The target is a MazG putative catalytic core domain-containing protein (an NTP pyrophosphohydrolase) from Pseudomonadota: MTDPKFIELIEAATKEAEKAMLKFPQPNYVLLKIAEEAGEVVKEGVHCSEGRGDYKNLKTEITQVIAMLYRLHQEGDQTIGLEPIKNF

The starting binder is a nanobody, numbered sequentially along its chain: EVQLVESGGGLVQAGGSLRLSCAASGFTSDYYTMYWYRQAPGKEREWVAAILSRGLTVYADSVKGRFTISRDNSKNTVYLQMNSLKPEDTAVYYCNVRLLDDDNEFDDYWGQGTQVTVSS

The two are predicted to dock like this:
Amino acid sequence: MTDPKFIELIEAATKEAEKAMLKFPQPNYVLLKIAEEAGEVVKEGVHCSEGRGDYKNLKTEITQVIAMLYRLHQEGDQTIGLEPIKNF
Amino acid sequence: EVQLVESGGGLVQAGGSLRLSCAASGFTSDYYTMYWYRQAPGKEREWVAAILSRGLTVYADSVKGRFTISRDNSKNTVYLQMNSLKPEDTAVYYCNVRLLDDDNEFDDYWGQGTQVTVSS
């Protein structure tokens, strides 16, 4: 059963991905950005587990990871010749 | 000012169909999700279906295969086609829109509801 809260996260990620595609058109190192955003999720998650983080910030970083995965799906990564995943 | 107006409710016999409408106005965001919820007497409000800004549709298990959510963007109207209705579908049906703002926070708006009654 799909959680309505997860639906909201997908909407936010879609917005962030479309903003990134306009602001930073290809070629762009999308694959490396996925790794960077995943690192931010880990960093903020550790901060929250230690009582010194902000769950809103963690949600923001999660949104950014999903946004970059969405972007990889839609456009691929032209810096390494990776085709849009949606074509398959 | 955001306004949501549901219509199309009524009394129907089991096995019948109804089409609910939710007319939305007063917002200009491209990033919003439209929801249908329902609430039977003495029960908590439950999610029924959603349609995302880019057209993805999602359904609760209890209505999957019987209900279809759709949207007419030219009219800012969302529909819920309800087929093969059962007495347990009897509830007040609410339209809900969640608008995404610039800070990725959702503003939450509800209609007043429309009654659906399914007789056996």
């Amino acid at each position: 059963m799909t959680d309505p809260k997860f639906i909201e996260l997908i909407e936010a990620a879609t917005k962030e991905a479309e903003k990134a595609m306009l602001k930073f058109p290809q070629p762009n190192y999308v694959l490396l950005k996925i790794a960077e955003e995943a690192g931010e999720v880990v960093k903020e998650g550790v901060h929250c587990s230690e009582g010194r983080g902000d769950y809103k910030n963690l949600k923001t970083e999660i949104t950014q990871v999903i946004a970059m995965l969405y972007r990889l799906h839609q456009e691929g990564d032209q810096t390494i010749g990776l085709e849009p995943i949606k074509n398959f | 000012e955001v306004q949501l107006v549901e219509s199309g409710g009524g009394l129907v016999q089991a096995g019948g169909s109804l089409r609910l409408s939710c007319a939305a106005s007063g917002f200009t965001s491209d990033y919003y999700t439209m929801y249908w919820y329902r609430q039977a007497p003495g029960k908590e409000r439950e999610w029924v279906a959603a349609i995302l800004s880019r057209g993805l549709t999602v359904y609760a298990d209890s209505v999957k295969g019987r209900f279809t959510i759709s949207r007419d963007n030219s009219k800012n109207t969302v529909y819920l086609q309800m087929n093969s209705l059962k007495p347990e579908d009897t509830a007040v049906y609410y339209c809900n829109v969640r608008l995404l703002d610039d800070d990725n926070e959702f503003d939450d708006y509800w209609g007043q509801g429309t009654q659906v009654t399914v007789s056996s």

All structures and outcomes here are computed predictions, and none is a laboratory measurement.

Does R98L leave the binder's predicted affinity intact?

Result: No, it drops sharply. R98, in the binder's CDR3, lies against the target's E8 and forms a salt bridge with it, though it also sits near the like-charged target K5. Leucine has no charge to offer E8, and the mutant cannot be placed reliably on the target. The salt bridge probably outweighs any repulsion from K5.

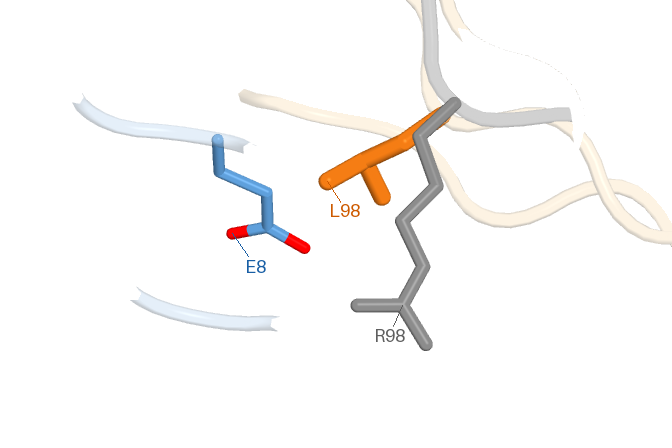
R98L beside target E8, overlaid on the earlier pose, with the old side chain gray, the new one orange and target residues blue. Each close-up shows one of several predicted models, with close polar atoms joined by dashes; the text goes by what most predictions agree on, which may be fewer bonds.

Relative to the running best, still the starting design, would F106E be expected to raise or lower binding?

Result: Lower it, most likely by a lot. The ring of F106 in CDR3 rests against the target's E8 and E11, and the mutant has no dependable pose. Glutamate removes that broad surface and brings a negative charge toward two acidic residues, so lost packing and repulsion may both contribute.

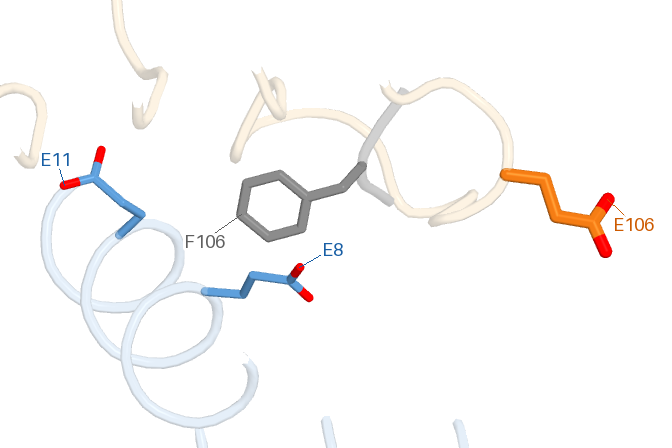
F106E overlaid on the earlier pose, with target E8 and E11.

If you tried D30S and F106Y together, what outcome for binding would you anticipate?

Result: A steep predicted decline. D30 in CDR1 has no lasting contact with the target, which makes position 106 the likelier cause, though the pair cannot be separated. Tyrosine keeps the ring but adds a hydroxyl, which may not fit beside the target's E8 and E11. The mutant's placement is too uncertain to check this.

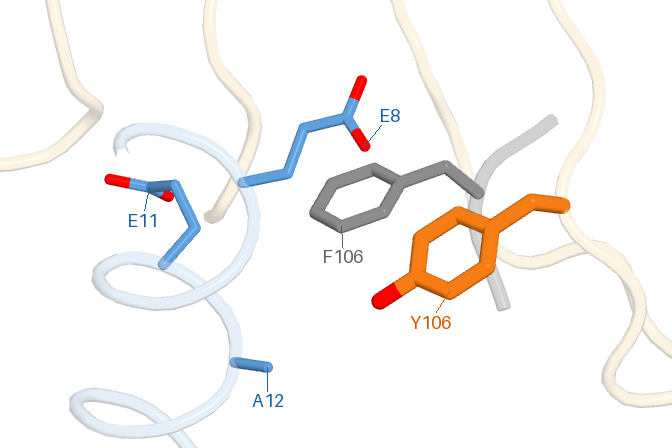
F106Y overlaid on the earlier pose, with target E8, E11 and A12.

If we swap in S53K, is the binder predicted to hold onto the target any differently?

Result: Yes, it loses much of its hold, and no convincing complex emerges. S53 in CDR2 hydrogen-bonds to the target's E11 through both backbone and side chain. Lysine complements glutamate in charge, but is probably too long for a spot where a small hydroxyl reaches its partner directly.

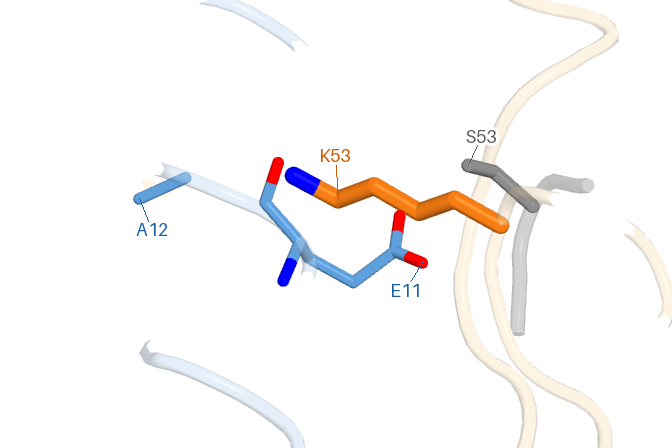
S53K overlaid on the earlier pose, with target E11 and A12.

Is the Y35N mutant predicted to bind the target worse?

Result: No, better, and it becomes the running best. Y35, at the end of CDR1, touches the target's I7, while the smaller asparagine makes no consistent contact. Other binder residues gain, however: framework W47 now reaches I7, and Y31 and T33 meet the target's E11. Removing a bulky ring may let the target helix settle more snugly against its other partners.

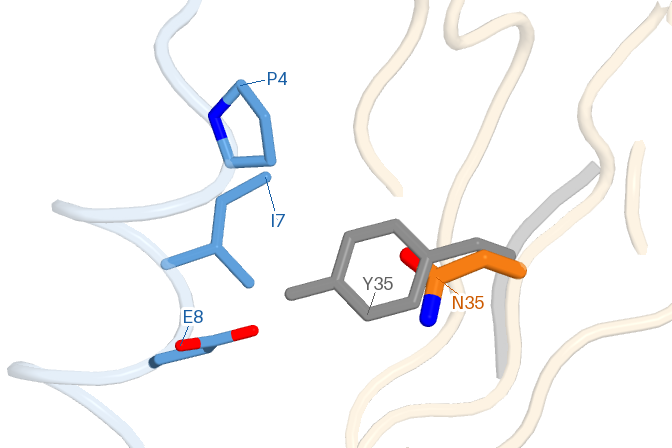
Y35N with target P4, I7 and E8.

Do Y31L and L100H together leave the predicted affinity intact?

Result: No, it falls a long way, and the pose becomes unreliable. Y31 in CDR1 stretches along the target's E11, T14, K15 and E18, hydrogen-bonding to E18, while L100 in CDR3 covers the target's A12 and K15. Leucine at 31 offers less surface, and histidine at 100 puts a polar ring against a methyl group and the hydrocarbon stem of a lysine. Either change could be responsible.

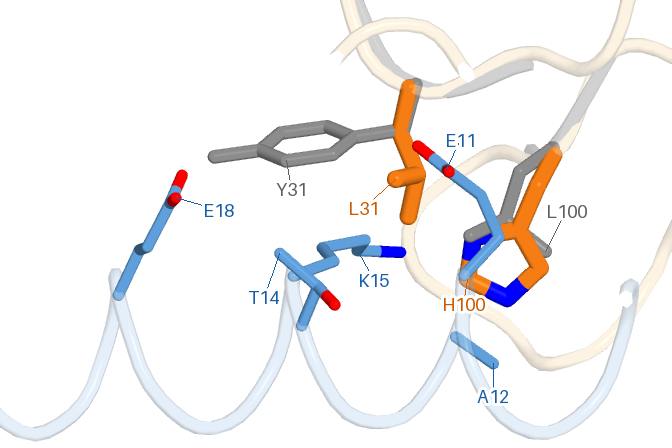
Y31L and L100H overlaid on the earlier pose, with target E11, A12, T14, K15 and E18.

Compared with the running best, should N104D raise or lower predicted binding?

Result: Lower it, and greatly. N104 in CDR3 hydrogen-bonds to the target's K15 and E16, a task suited to an amide that can both donate and accept. Aspartate has nearly the same shape, but its side chain cannot donate and would repel E16. That may be why the mutant finds no trustworthy binding position.

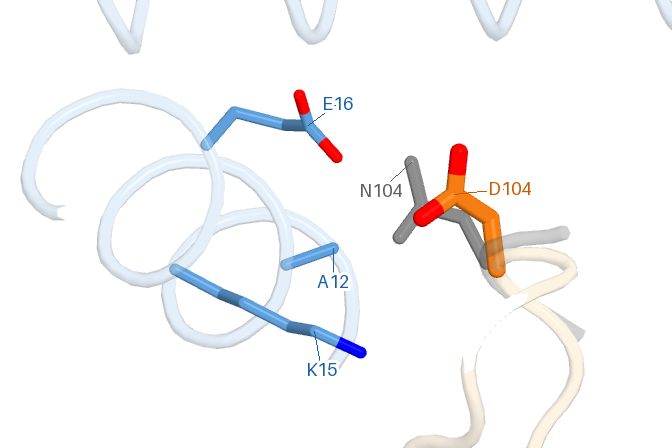
N104D with target A12, K15 and E16.

What would you anticipate for binding if you tried V58F?

Result: A predicted improvement, so F58 joins N35 in the running best. This CDR2 position touches the target's T2, in the N-terminal loop, and I7, on the helix that follows, both before and after the change. With the partners unchanged, the gain plausibly comes from a larger nonpolar side chain covering them more fully.

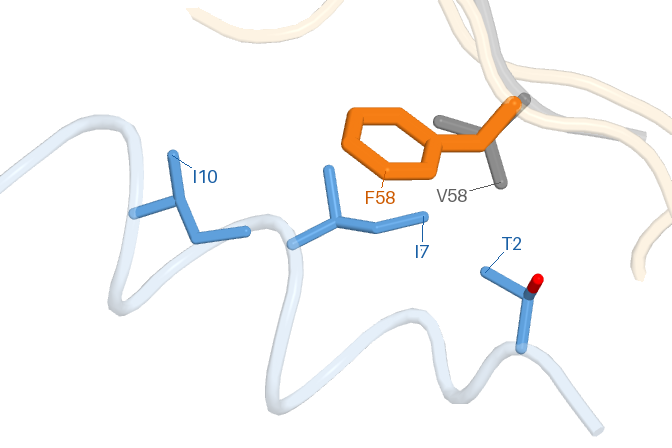
V58F with target T2, I7 and I10.

With Y32F swapped in, does the modelled binder hold onto the target any differently?

Result: Not really; it is about the same as before, and the running best keeps Y32. This CDR1 residue hydrogen-bonds to the target's E11 through its backbone, which phenylalanine does equally well, so the hydroxyl seems dispensable. Neighboring Y31 loses touch with the target's T14 at no evident cost.

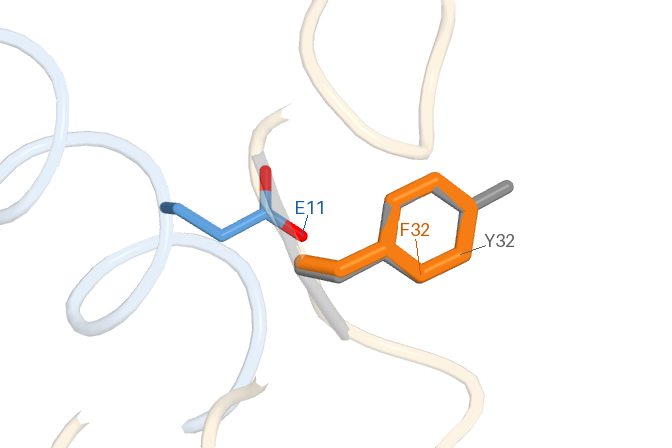
Y32F with target E11.

Is the mutant carrying Y31W and T57I expected to bind the target worse?

Result: No, better, and both changes enter the running best. W31 lies along the same target residues as tyrosine, E11, T14, K15 and E18, but gives up the hydrogen bond to E18. The binder's D102 also loses a backbone hydrogen bond to K15. Position 57 in CDR2 makes no regular contact as either residue. The broader tryptophan ring may more than repay the lost bonds, although I57 could contribute indirectly.

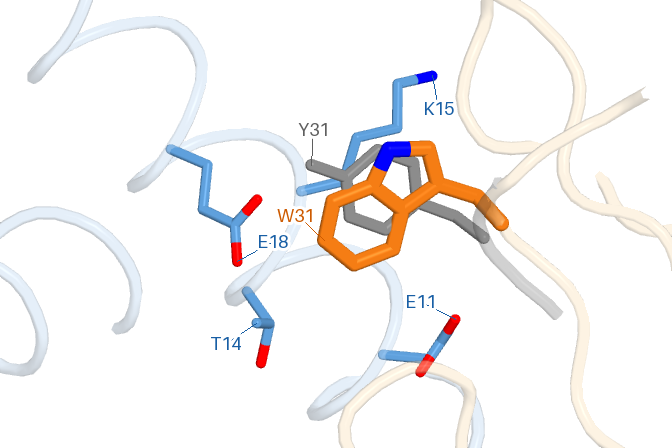
Y31W with target E11, T14, K15 and E18.

Does the predicted affinity stay intact with D102M and E105R?

Result: No, it drops. Both positions are in CDR3, and 102 only grazes the target's K15 as either aspartate or methionine. The clearer difference is at 105, where glutamate forms a salt bridge with the target's K56 and arginine, sharing the lysine's charge, finds no stable partner. Losing that bridge is the likelier cause, though this pair does not isolate it.

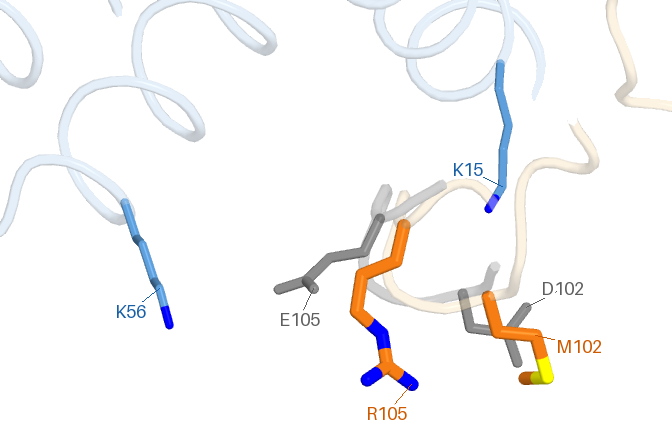
E105R and D102M with target K15 and K56.

Relative to the running best, would F58V with D101E be expected to raise or lower binding?

Result: Lower it, most likely by a wide margin, with the pose left in doubt. F58V undoes the earlier gain at the target's T2 and I7. Yet earlier designs dock with valine there, so D101E may add to the damage. D101 in CDR3 hydrogen-bonds to the target's K15 through its backbone, and a longer side chain might disturb the loop shape that positions this bond.

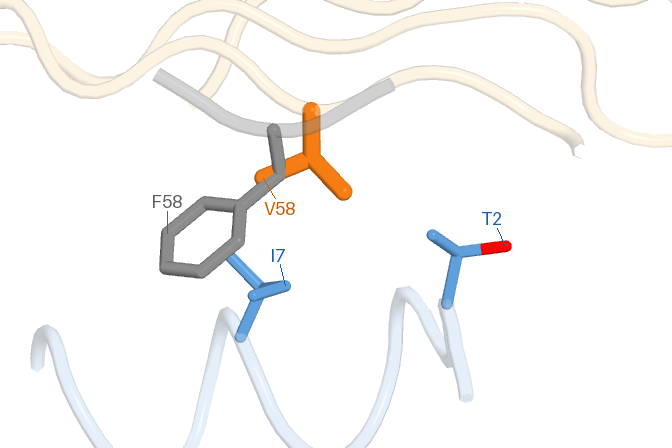
F58V with target T2 and I7.

If you tried S29E together with D108S, what outcome would you anticipate?

Result: An improvement in predicted binding, and both changes are carried into the running best. Neither position 29 in CDR1 nor 108 in CDR3 keeps up a contact with the target, before or after, and the only difference noted is that the binder's A50 stops touching the target's I7. The contacts do not explain this gain.

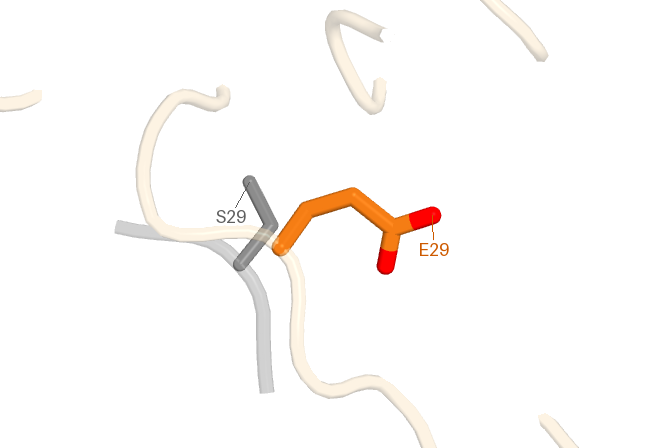
S29E, with no target residue near enough to be drawn.

If we swap in L52V and Y59L, is the binder's predicted hold any different?

Result: Yes, it is far weaker. L52 in CDR2 nestles against the target's I7, I10 and E11, whereas the shorter valine only brushes I7 and E11. The binder also loses the backbone bond from Y32 to E11 and the packing of R54 against the target's E18. Position 59 goes from no persistent contact to skimming the target's T2. Poorer coverage of the hydrophobic patch is a plausible cause, but Y59L may share the blame.

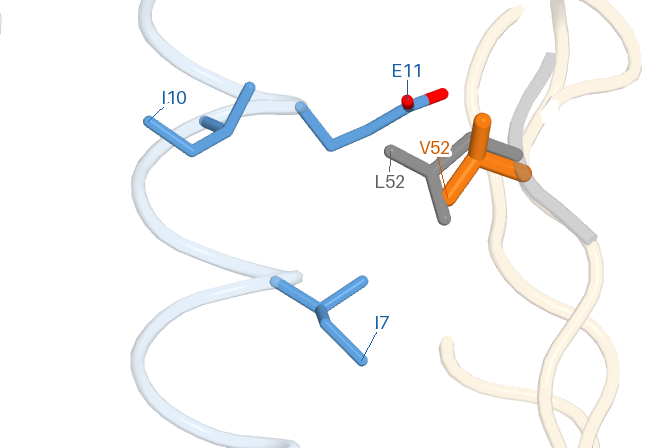
L52V with target I7, I10 and E11.

Is the mutant with W31Y and S108D predicted to bind the target worse?

Result: Yes, worse. Both changes restore starting residues. Y31 regains its hydrogen bond to the target's E18 but does not cover T14, the binder's R54 no longer lies against E18, and position 108 stays out of contact. The binder's A50, R98 and D102 pick up contacts with the target's I7, E8 and K15 respectively, without making up the difference. This fits a preference for tryptophan at 31, though the effect of S108D cannot be separated out.

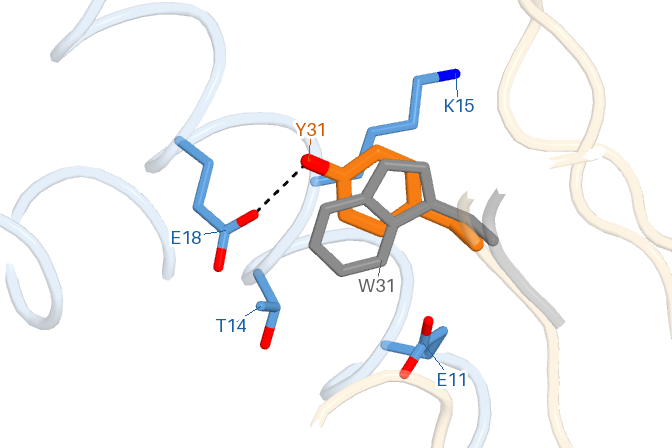
W31Y with target E11, T14, K15 and E18.

Do L100T and D102G leave the binder's computed affinity intact?

Result: No, it drops heavily. In the running best, L100 spans the target's E11, A12 and K15; threonine keeps only a faint contact with K15. Position 102 remains marginal. The binder also loses the D101 backbone bond to K15 and the packing of T33 on E11 and N104 on A12, while N104 finds the target's T63 and A50 touches I7. A smaller, more polar residue at 100 and a flexible glycine at 102 could each unsettle CDR3.

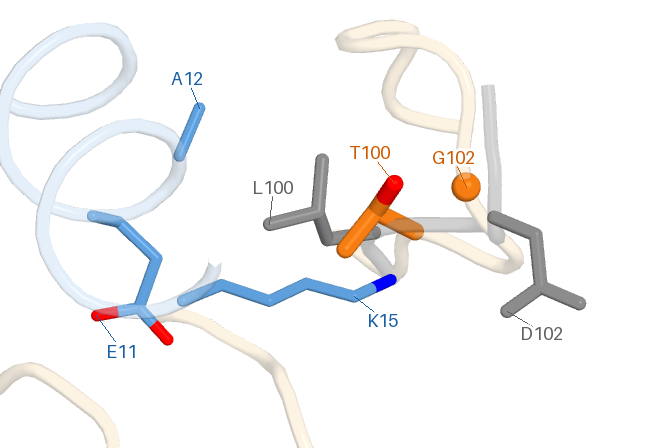
L100T and D102G with target E11, A12 and K15.

Against the running best, would L52G with F58Y be expected to raise or lower binding?

Result: Lower it, most likely. Glycine at 52 gives up the target's I7 and I10 and only just reaches E11, which also loses its contact with the binder's W31 and hydrogen bonds from Y32 and S53. Y58 keeps F58's contact with I7 and adds the target's T2. The missing leucine is the likelier cause. The decline is milder than for L52V with Y59L, so side-chain size at 52 cannot alone account for both outcomes.

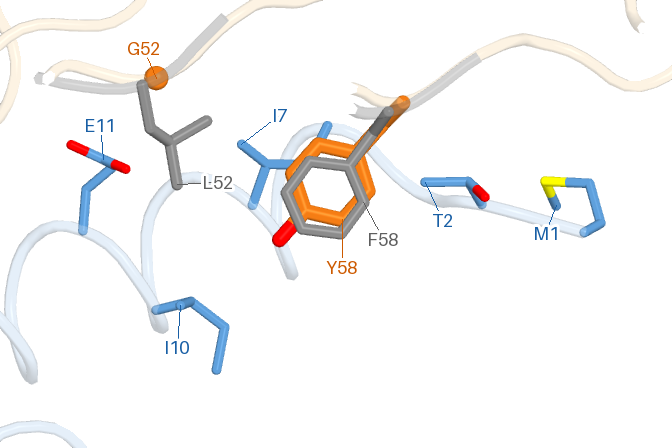
F58Y and L52G with target M1, T2, I7, I10 and E11.

What outcome for binding would you anticipate from E105G?

Result: A predicted decline. Glycine removes the salt bridge to the target's K56, and renewed contact between the binder's A50 and the target's I7 does not compensate. Glycine may also loosen CDR3, but this single change and the earlier mutant containing E105R both lose the bridge and both fare worse, which suggests that the charge pair matters.

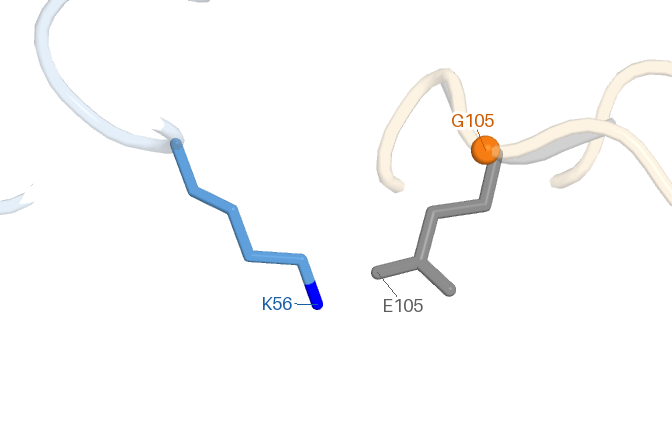
E105G with target K56.

The best design overall carries S29E, Y31W, Y35N, T57I, V58F and D108S. It is predicted to bind far better than the starting design, with moderate confidence in the modelled interface. Its sequence is: EVQLVESGGGLVQAGGSLRLSCAASGFTEDWYTMNWYRQAPGKEREWVAAILSRGLIFYADSVKGRFTISRDNSKNTVYLQMNSLKPEDTAVYYCNVRLLDDDNEFDSYWGQGTQVTVSS

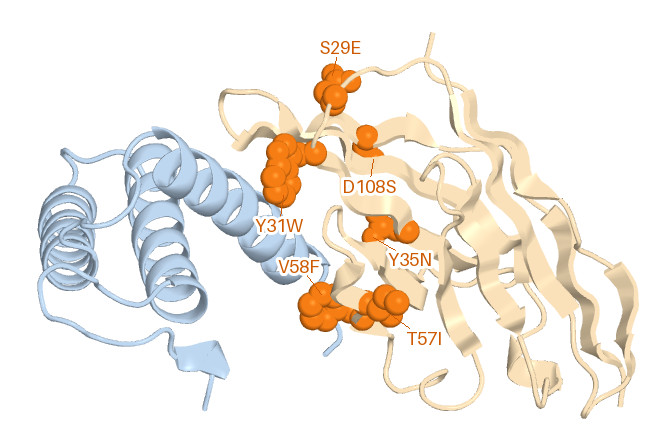
The final complex, with the target pale blue, the binder pale orange and side chains that differ from the start as orange spheres.

For this target, the predictions favor broad nonpolar side chains along the N-terminal helix. In the binder, L52 and F58, helped by W47, cover the patch around the target's I7. W31 lies along the target's E11 to E18, L100 covers A12 and K15, and F106 rests against E8 and E11. A smaller residue at binder position 35, asparagine here, appears to help the surfaces fit.

They also favor closely matched polar partners: the binder's R98 for the target's E8, a small hydroxyl at S53 for E11, a neutral amide at N104 for K15 and E16, and an acid at E105 for K56. The binder's R54 pairs with the target's E18 throughout the starting and final models, though it is never varied, and backbone bonds from Y32 and D101 reach E11 and K15.

The predictions argue against removing the charges at binder positions 98 and 105, placing acids at 104 or 106 beside the target's glutamates, and putting a long side chain at 53 even when its charge looks complementary. Shrinking L52 or L100 also looks costly, though that evidence comes only from paired changes.